# Nanobody edits against a DUF968 domain-containing protein

The target is a DUF968 domain-containing protein.

Target sequence: MHLTNLAKKPPVGFKTGKPKKNKKYLDKIRQMPCCVCQRFGENQQSPTTAHHPIHERFGTEKVADEKAIPLCEGHHQGLWDQSKIAIHKEPKLWQETYGADYSYS

Starting nanobody, numbered sequentially along the chain: QVQLVESGGGLVQPGGSLRLSCVASGFTSNIVQINWFRQAPGKEREFVAGVRIRTGTTYYADSVKGRFTVSRDDAKNTVYLQMNSLKPEDTGVYYCKRLEPGDPEQLWGQGTQVTVSS

Backbone model:
């Protein structure tokens, strides 16, 4: 199909039934400061990762890449940066401390 | 509000030992973890060690594992950092800082200077 208007519509990501991957968006997220470190004035001690929200809102539905938020490794998995509360290790404590993860989207 | 006060720094030769103290007046039950950080001149502050208050679990940066030990004395509201086998690269100002839910204001104390030099 040939586009005749330079102010073109975005490429159609219309795949039925599940979210389309968006690597460009996730790469952008990884370049941002950790949103929790920024909001709570904590020193970021690890590189930012892309976290797909897990707190109760969408049940078992797969979360689109565009819902991902920037979390440093310490706030995300906490596998090597153990200076923080990691959401995948202590999701309830993380939520009590920082609010629901989807509120950062 | 509650302040953490660092002390115990000094000048030591390589291979020496120091014990730093982190004392809280009015220590609260809301503290999740006490972390030690350090900052050398011209460098960013870096995590050194920490202790999760509820469980007593301790954490260490790779650069200090096996040489540094975190401990605590609940009766004195004090967390210690025992530093053994000190190296020149351990030189810097050492800070303790609380990880506390619901407190968005996170001020650093004065710190305590550790200098490792012959």

Every structure and binding outcome here comes from prediction, and none from measurement.

## 1. Position 99

With valine in place of Leu99 in CDR3, the nanobody is a far poorer predicted binder. The leucine rests against target Lys84 and Ile85, whereas the mutant has no reliable docking position. Valine may be too short to cover that patch, and the starting design remains the parent sequence.

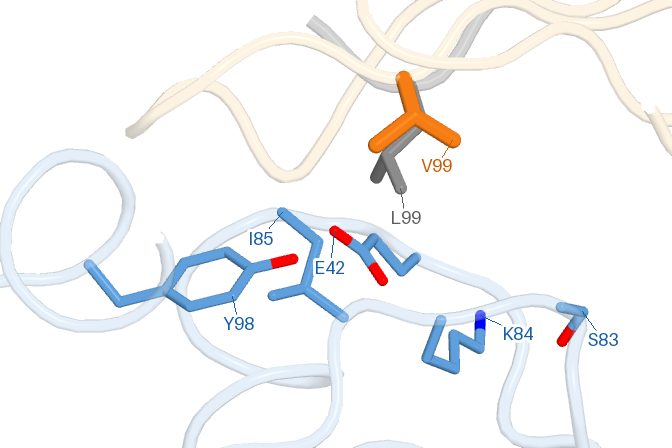
Valine at binder position 99 near target Lys84 and Ile85, overlaid on the parent pose, with the old side chain gray, the new orange and the target blue. Only one of the repeated predictions is pictured each time, with dashes for its possible hydrogen bonds; the text follows the consensus of the predictions, so the two can differ.

## 2. Positions 32 and 35

Threonine in place of Val32 and aspartate in place of Asn35, both in CDR1, are expected to hurt greatly. In the parent, Val32 contacts target Ile85, and Asn35 hydrogen-bonds to the target's Ser83 backbone. No convincing complex remains. Polarity beside isoleucine or the loss of an amide donor could be responsible, and neither edit is kept.

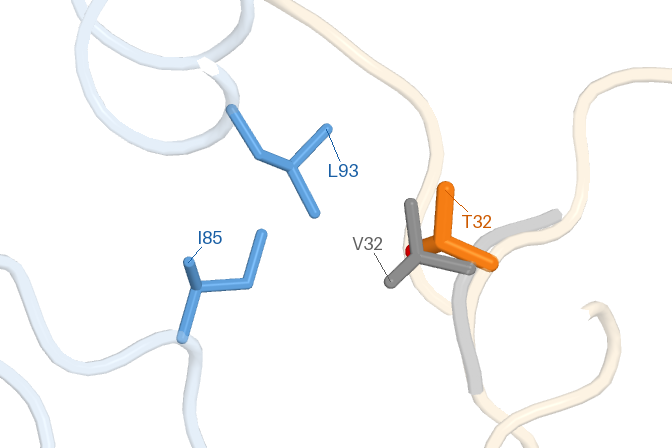
Threonine at binder position 32 near target Ile85 and Leu93, overlaid on the parent pose.

## 3. Position 59

Leucine in place of Tyr59 in CDR2 makes binding much less likely, by the model. The tyrosine lies against target Gln82, and without it the nanobody's placement is uncertain. A flat ring may suit the glutamine better than a branched chain does. Tyr59 stays.

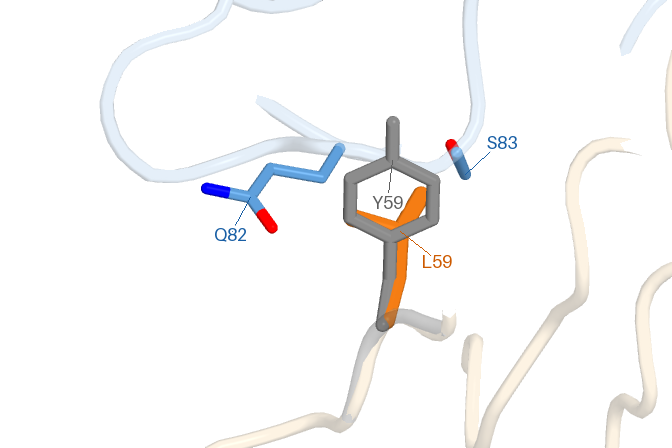
Leucine at binder position 59 near target Gln82 and Ser83, overlaid on the parent pose.

## 4. Position 101

Glycine in place of Pro101 in CDR3 leaves the modelled interface about as good as before. The proline sits against target Thr97, which glycine only grazes. Elsewhere, binder Arg45 gains backbone hydrogen bonds to target Asn43 and Gln45, while binder Asn35 loses its packing against target Ser83. These shifts may offset one another, and the parent sequence is unchanged.

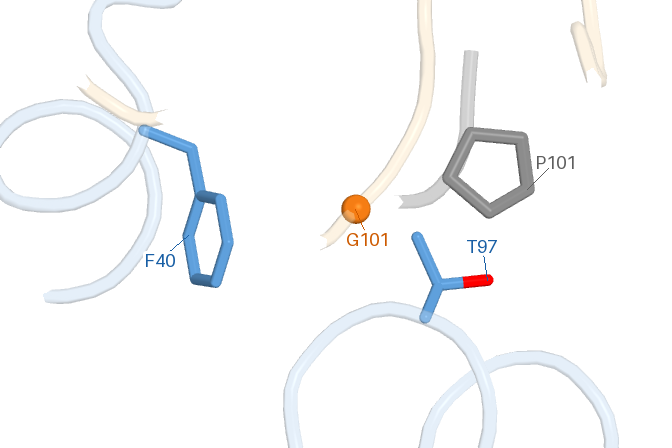
Glycine at binder position 101, with target Phe40 and Thr97.

## 5. Position 99

Phenylalanine in place of Leu99 is expected to reduce affinity sharply and is dropped. The leucine's contacts with target Lys84 and Ile85 give way to an unresolved binding mode. Since a smaller and a larger hydrophobic residue both fare badly, shape probably matters more here than hydrophobicity alone.

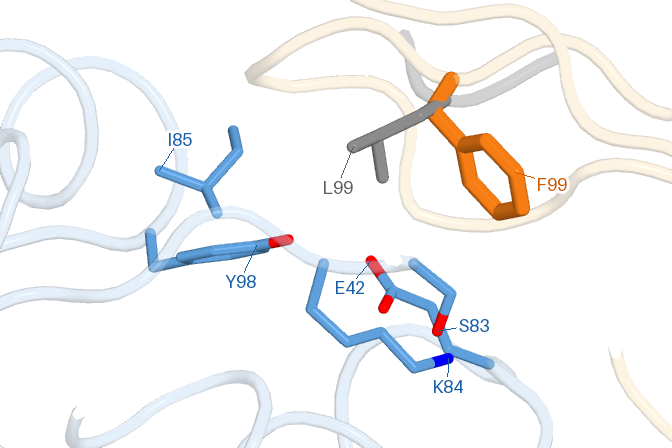
Phenylalanine at binder position 99 near target Lys84 and Ile85, overlaid on the parent pose.

## 6. Position 59

With asparagine in place of Tyr59, the modelled interface deteriorates, though less than with leucine. The mutant cannot be placed reliably, so no substitute for the contact with target Gln82 is evident. Both replacements lack the ring, which suggests that it helps this parent dock. Tyrosine is retained.

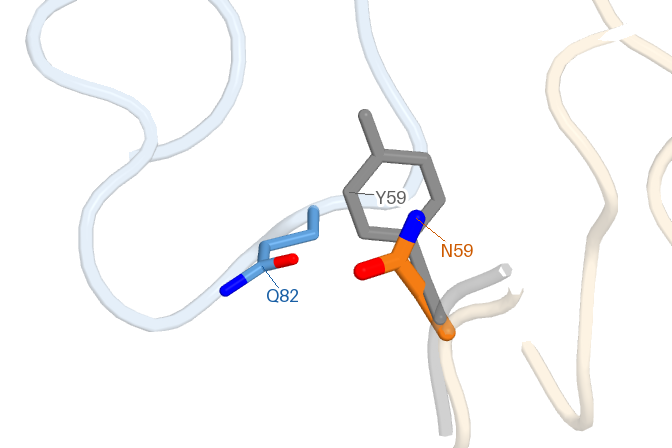
Asparagine at binder position 59, with target Gln82.

## 7. Positions 35 and 101

Glutamine in place of Asn35, together with tyrosine in place of Pro101, gives a much poorer predicted binder. The parent's contacts from these positions to target Ser83 and Thr97 have no trustworthy counterpart in the mutant. The longer amide might misalign the hydrogen bond to Ser83, but the edits cannot be judged separately. Both are discarded.

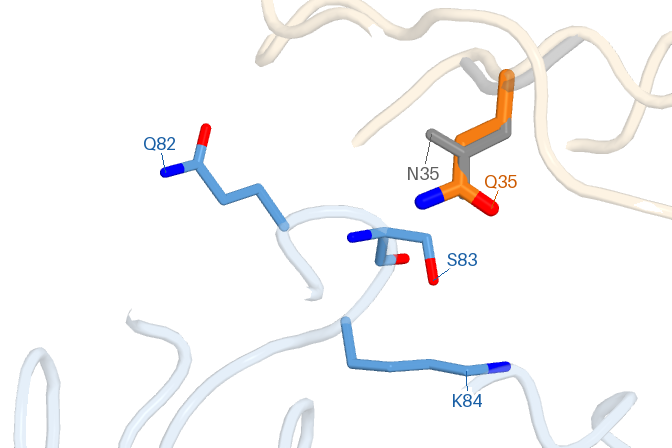
Glutamine at binder position 35 near target Gln82, Ser83 and Lys84, overlaid on the parent pose.

## 8. Positions 102 and 103

With glutamine in place of Gly102 and valine in place of Asp103, both in CDR3, the modelled interface improves. The glycine only brushes target Thr97, and the aspartate and both new residues lack persistent target contacts, so contacts do not explain the gain. Altered loop flexibility or removal of a negative charge might contribute. This mutant becomes the parent sequence.

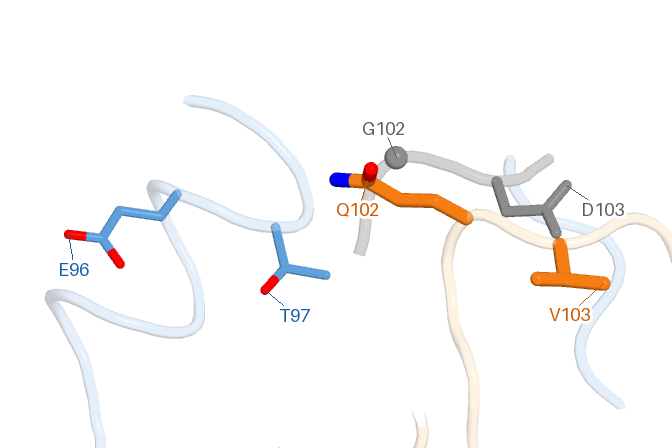
Glutamine and valine at binder positions 102 and 103, with target Glu96 and Thr97.

## 9. Position 99

Arginine in place of Leu99 is expected to enhance affinity and is carried forward. In the current parent, leucine contacts target Glu42 and Lys84. Arginine forms a salt bridge with Glu42 and lies against target Phe40, Thr97 and Tyr98, so its reach and positive charge plausibly supply what valine and phenylalanine cannot.

The surrounding interface also shifts. Binder Val32 moves from target Ile85 to Leu93, binder Arg54 pairs with target Glu96, and binder Gln102 forms a backbone hydrogen bond with target Thr97. Binder Gln33 loses its hydrogen bond to target Gln82, and binder Asn35 its packing against target Ser83.

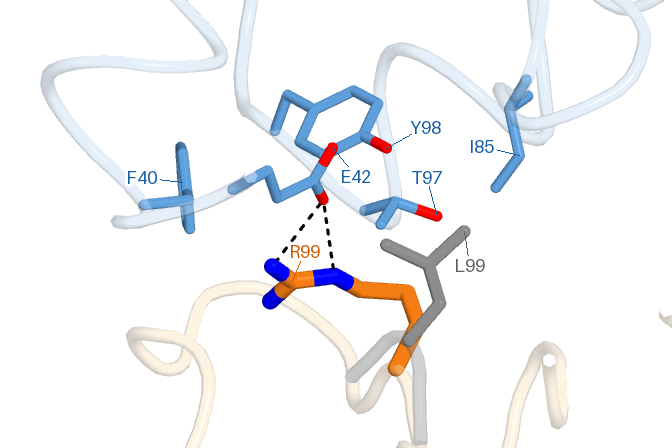
Arginine at binder position 99 among target Phe40, Glu42, Thr97 and Tyr98, with the old binder overlaid on the new pose.

## 10. Positions 32 and 54

Isoleucine in place of Val32 and leucine in place of Arg54 make the nanobody far less likely to bind, by the model. In the parent, Val32 meets target Leu93, and Arg54 in CDR2 forms a salt bridge with target Glu96. Leucine cannot pair with that charge, and isoleucine may crowd its neighbor. Docking becomes unreliable, and the pair is set aside.

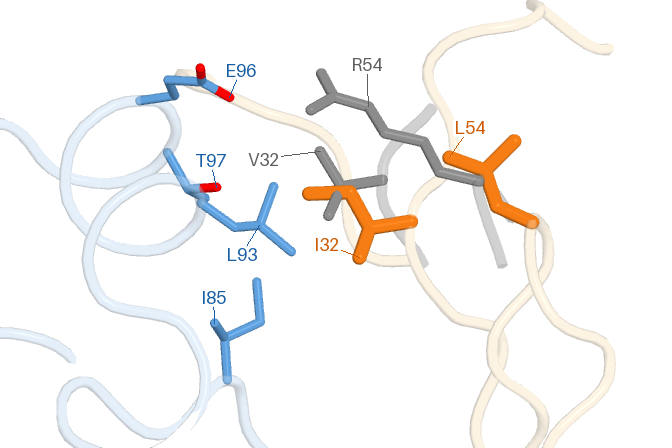
Isoleucine and leucine at binder positions 32 and 54, with target Leu93 and Glu96.

## 11. Position 35

Serine in place of Asn35 has essentially no effect on predicted binding. The shorter side chain gives up the hydrogen bond to the target's Ser83 backbone, while binder Gln106 gains one to target Gly41. Binder Arg99 leaves target Tyr98, and binder Glu105 loses both its bond to target Phe40 and its closeness to the like-charged target Glu42. The asparagine's bond thus seems dispensable in this parent, though Asn35 stays.

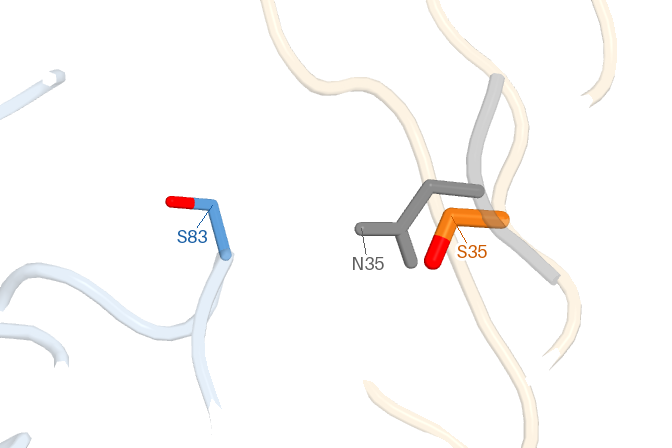
Serine at binder position 35, with target Ser83.

## 12. Positions 32 and 103

Isoleucine in place of Val32, combined with tyrosine in place of Val103, is expected to hurt severely. The parent's Val32 contacts target Leu93, while Val103 just reaches target Phe40. The mutant has no settled position on the target. Added bulk at either site could be the cause, and both valines remain.

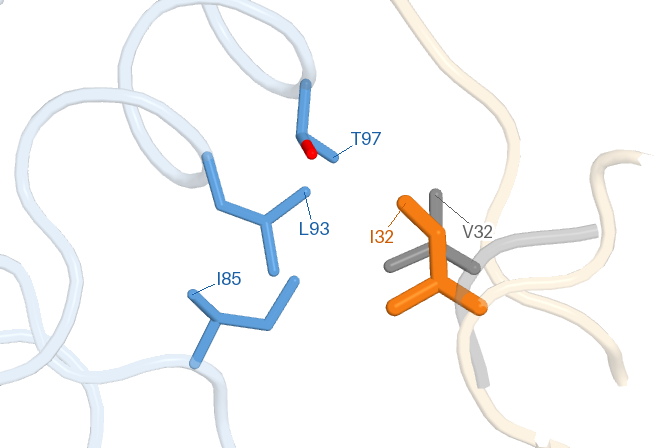
Isoleucine at binder position 32, with target Ile85, Leu93 and Thr97.

## 13. Positions 99 and 103

Threonine in place of Arg99 and asparagine in place of Val103 yield a far poorer predicted binder, which is not kept. Threonine contacts target Ile85 instead of the arginine's partners around Glu42, and asparagine loses the faint contact with target Phe40. Binder Gln33 and Asn35 recover their earlier contacts with target Gln82 and Ser83, but the salt bridge from binder Arg54 to target Glu96 disappears. This resembles a reversal of the shift seen with arginine, although the asparagine may contribute.

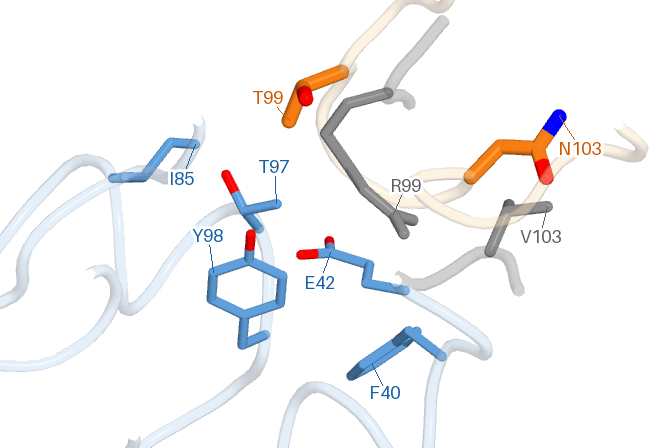
Threonine and asparagine at binder positions 99 and 103, with target Phe40, Glu42 and Ile85.

## 14. Positions 35 and 52

With glycine in place of Asn35 and histidine in place of Arg52, the modelled interface deteriorates greatly. The parent's Asn35 bonds to target Ser83, and Arg52 in CDR2 forms a salt bridge with target Glu90. The mutant docks unconvincingly and is dropped. Because serine is tolerated at position 35, the shorter, mostly uncharged histidine is the likelier cause, though it is not tested alone.

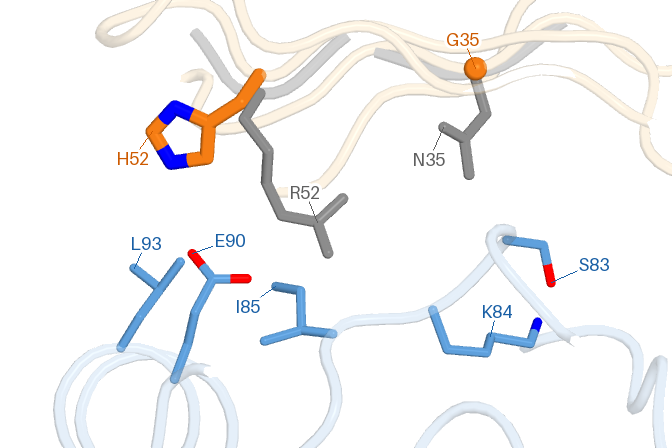
Glycine and histidine at binder positions 35 and 52 near target Ser83 and Glu90, overlaid on the parent pose.

## 15. Position 105

Methionine in place of Glu105 in CDR3 is expected to reduce affinity. It preserves the backbone hydrogen bond with target Phe40 but loses the glutamate's contact with target Glu42. Binder Arg99 gains a bond to the Phe40 backbone and leaves target Tyr98. Removing a like-charge pairing might seem favorable, but the lost packing may matter more. Glu105 stays.

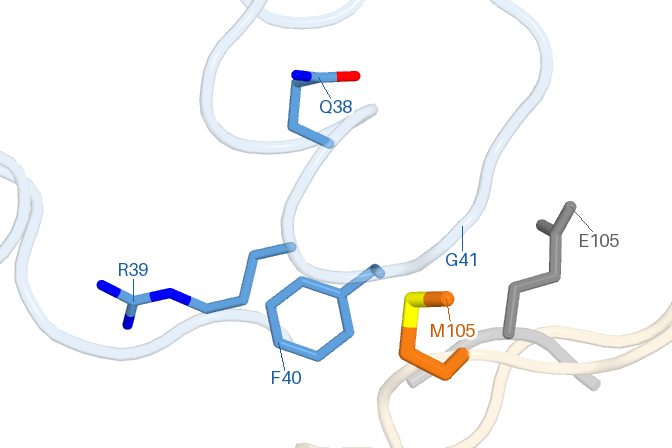
Methionine at binder position 105 near target Arg39, Phe40 and Gly41, with the old binder overlaid on the new pose.

## 16. Positions 32 and 105

Isoleucine in place of Val32 and proline in place of Glu105 make binding much less likely, by the model, and are discarded. No dependable complex replaces the parent's contacts with target Leu93, Phe40 and Glu42. Proline lacks a backbone NH and could disrupt the bond with Phe40. However, every mutant containing Ile32 fares badly, so either edit may be responsible.

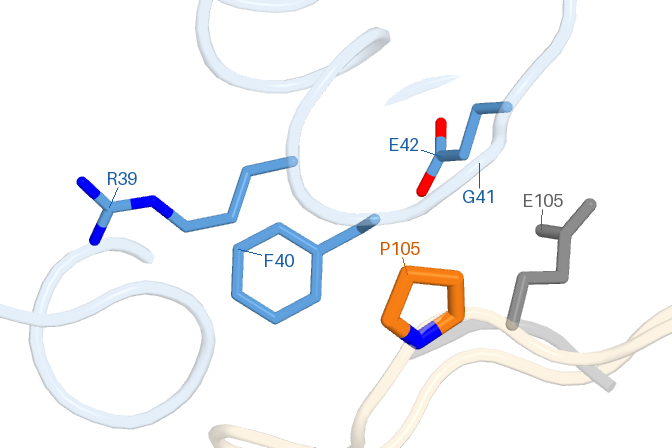
Proline at binder position 105, with target Phe40, Gly41 and Glu42.

## 17. Positions 103 and 104

Isoleucine in place of Val103 and serine in place of Pro104 are expected to hurt greatly. Both original CDR3 residues only skim target Phe40, so their contacts do little to explain why docking becomes uncertain. The proline may help hold the loop in shape. The parent sequence is retained.

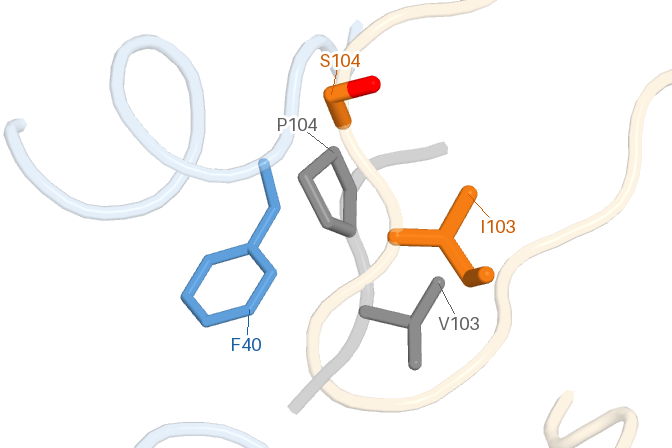
Isoleucine and serine at binder positions 103 and 104, with target Phe40.

## 18. Positions 52 and 103

Phenylalanine in place of Arg52, with tryptophan in place of Val103, produces a much poorer predicted binder. Phenylalanine cannot reproduce the salt bridge with target Glu90, and tryptophan adds bulk where valine lightly meets target Phe40. Either could account for the lack of a credible complex, and neither is kept.

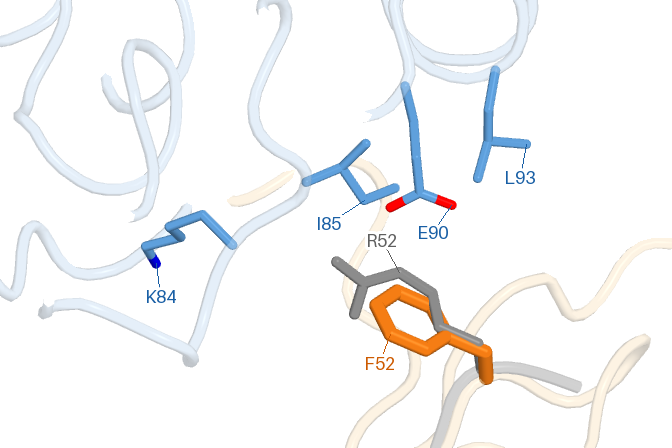
Phenylalanine at binder position 52 near target Glu90 and Leu93, overlaid on the parent pose.

## 19. Positions 33 and 101

With isoleucine in place of Gln33 and tyrosine in place of Pro101, the modelled interface improves, and both edits are kept. Position 33 in CDR1 remains in marginal contact with target Ser83 and Ile85. Tyrosine lies against target Glu96, which proline only grazes. Binder Phe37 gains contact with target Ser83, and binder Gln102 with target Thr97. At target Gln82, a backbone hydrogen bond from binder Tyr60 appears as binder Tyr59 moves away.

The ring's broader surface may help, but neither edit is isolated. Tyr101 also occurs in the much poorer mutant 7, so its effect may depend on the accompanying edit or the parent.

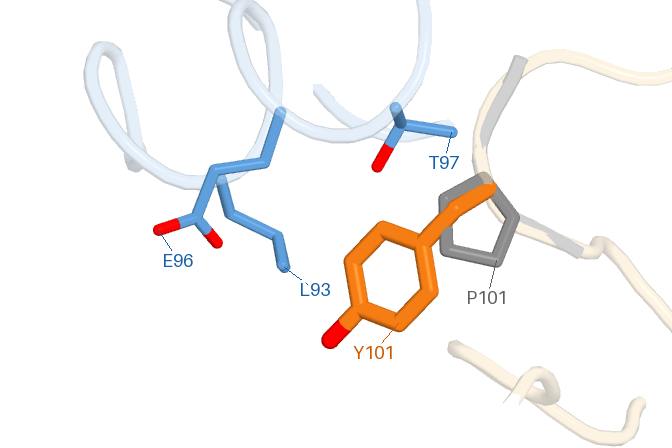
Tyrosine at binder position 101, with target Leu93, Glu96 and Thr97.

## Final design

Mutant 19 is the best overall, differing from the start by Ile33, Arg99, Tyr101, Gln102 and Val103. It is a far better predicted binder, with moderate confidence in its modelled interface.

Final sequence: QVQLVESGGGLVQPGGSLRLSCVASGFTSNIVIINWFRQAPGKEREFVAGVRIRTGTTYYADSVKGRFTVSRDDAKNTVYLQMNSLKPEDTGVYYCKRREYQVPEQLWGQGTQVTVSS

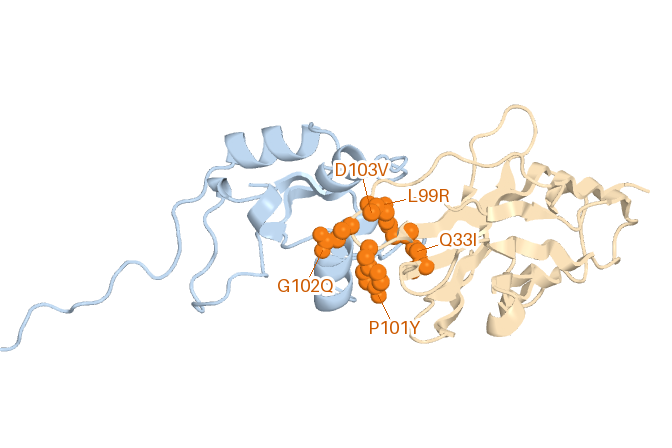
The final complex, with the target pale blue, the binder pale orange and side chains that differ from the start as orange spheres.

The predictions favor arginines facing the target's glutamates: binder Arg99 at Glu42, Arg52 at Glu90 and Arg54 at Glu96. Only Arg99, which also contacts target Phe40, Thr97 and Tyr98, is supported by a single edit. Around these charges, the favored design sets a small hydrophobic Val32 against target Leu93, and Tyr101 and Gln102 along target Glu96 and Thr97. The binder's framework aromatics Phe37, Phe47 and Tyr60 meet target Gln82 and Ser83, while binder Glu105 bonds through its backbone to target Phe40.

On the binder, the predictions disfavor valine or phenylalanine at position 99, methionine at 105 and, at least in the starting design, leucine or asparagine at 59. Paired edits also argue, less directly, against removing the arginines, enlarging Val32 or Val103, or replacing Pro104.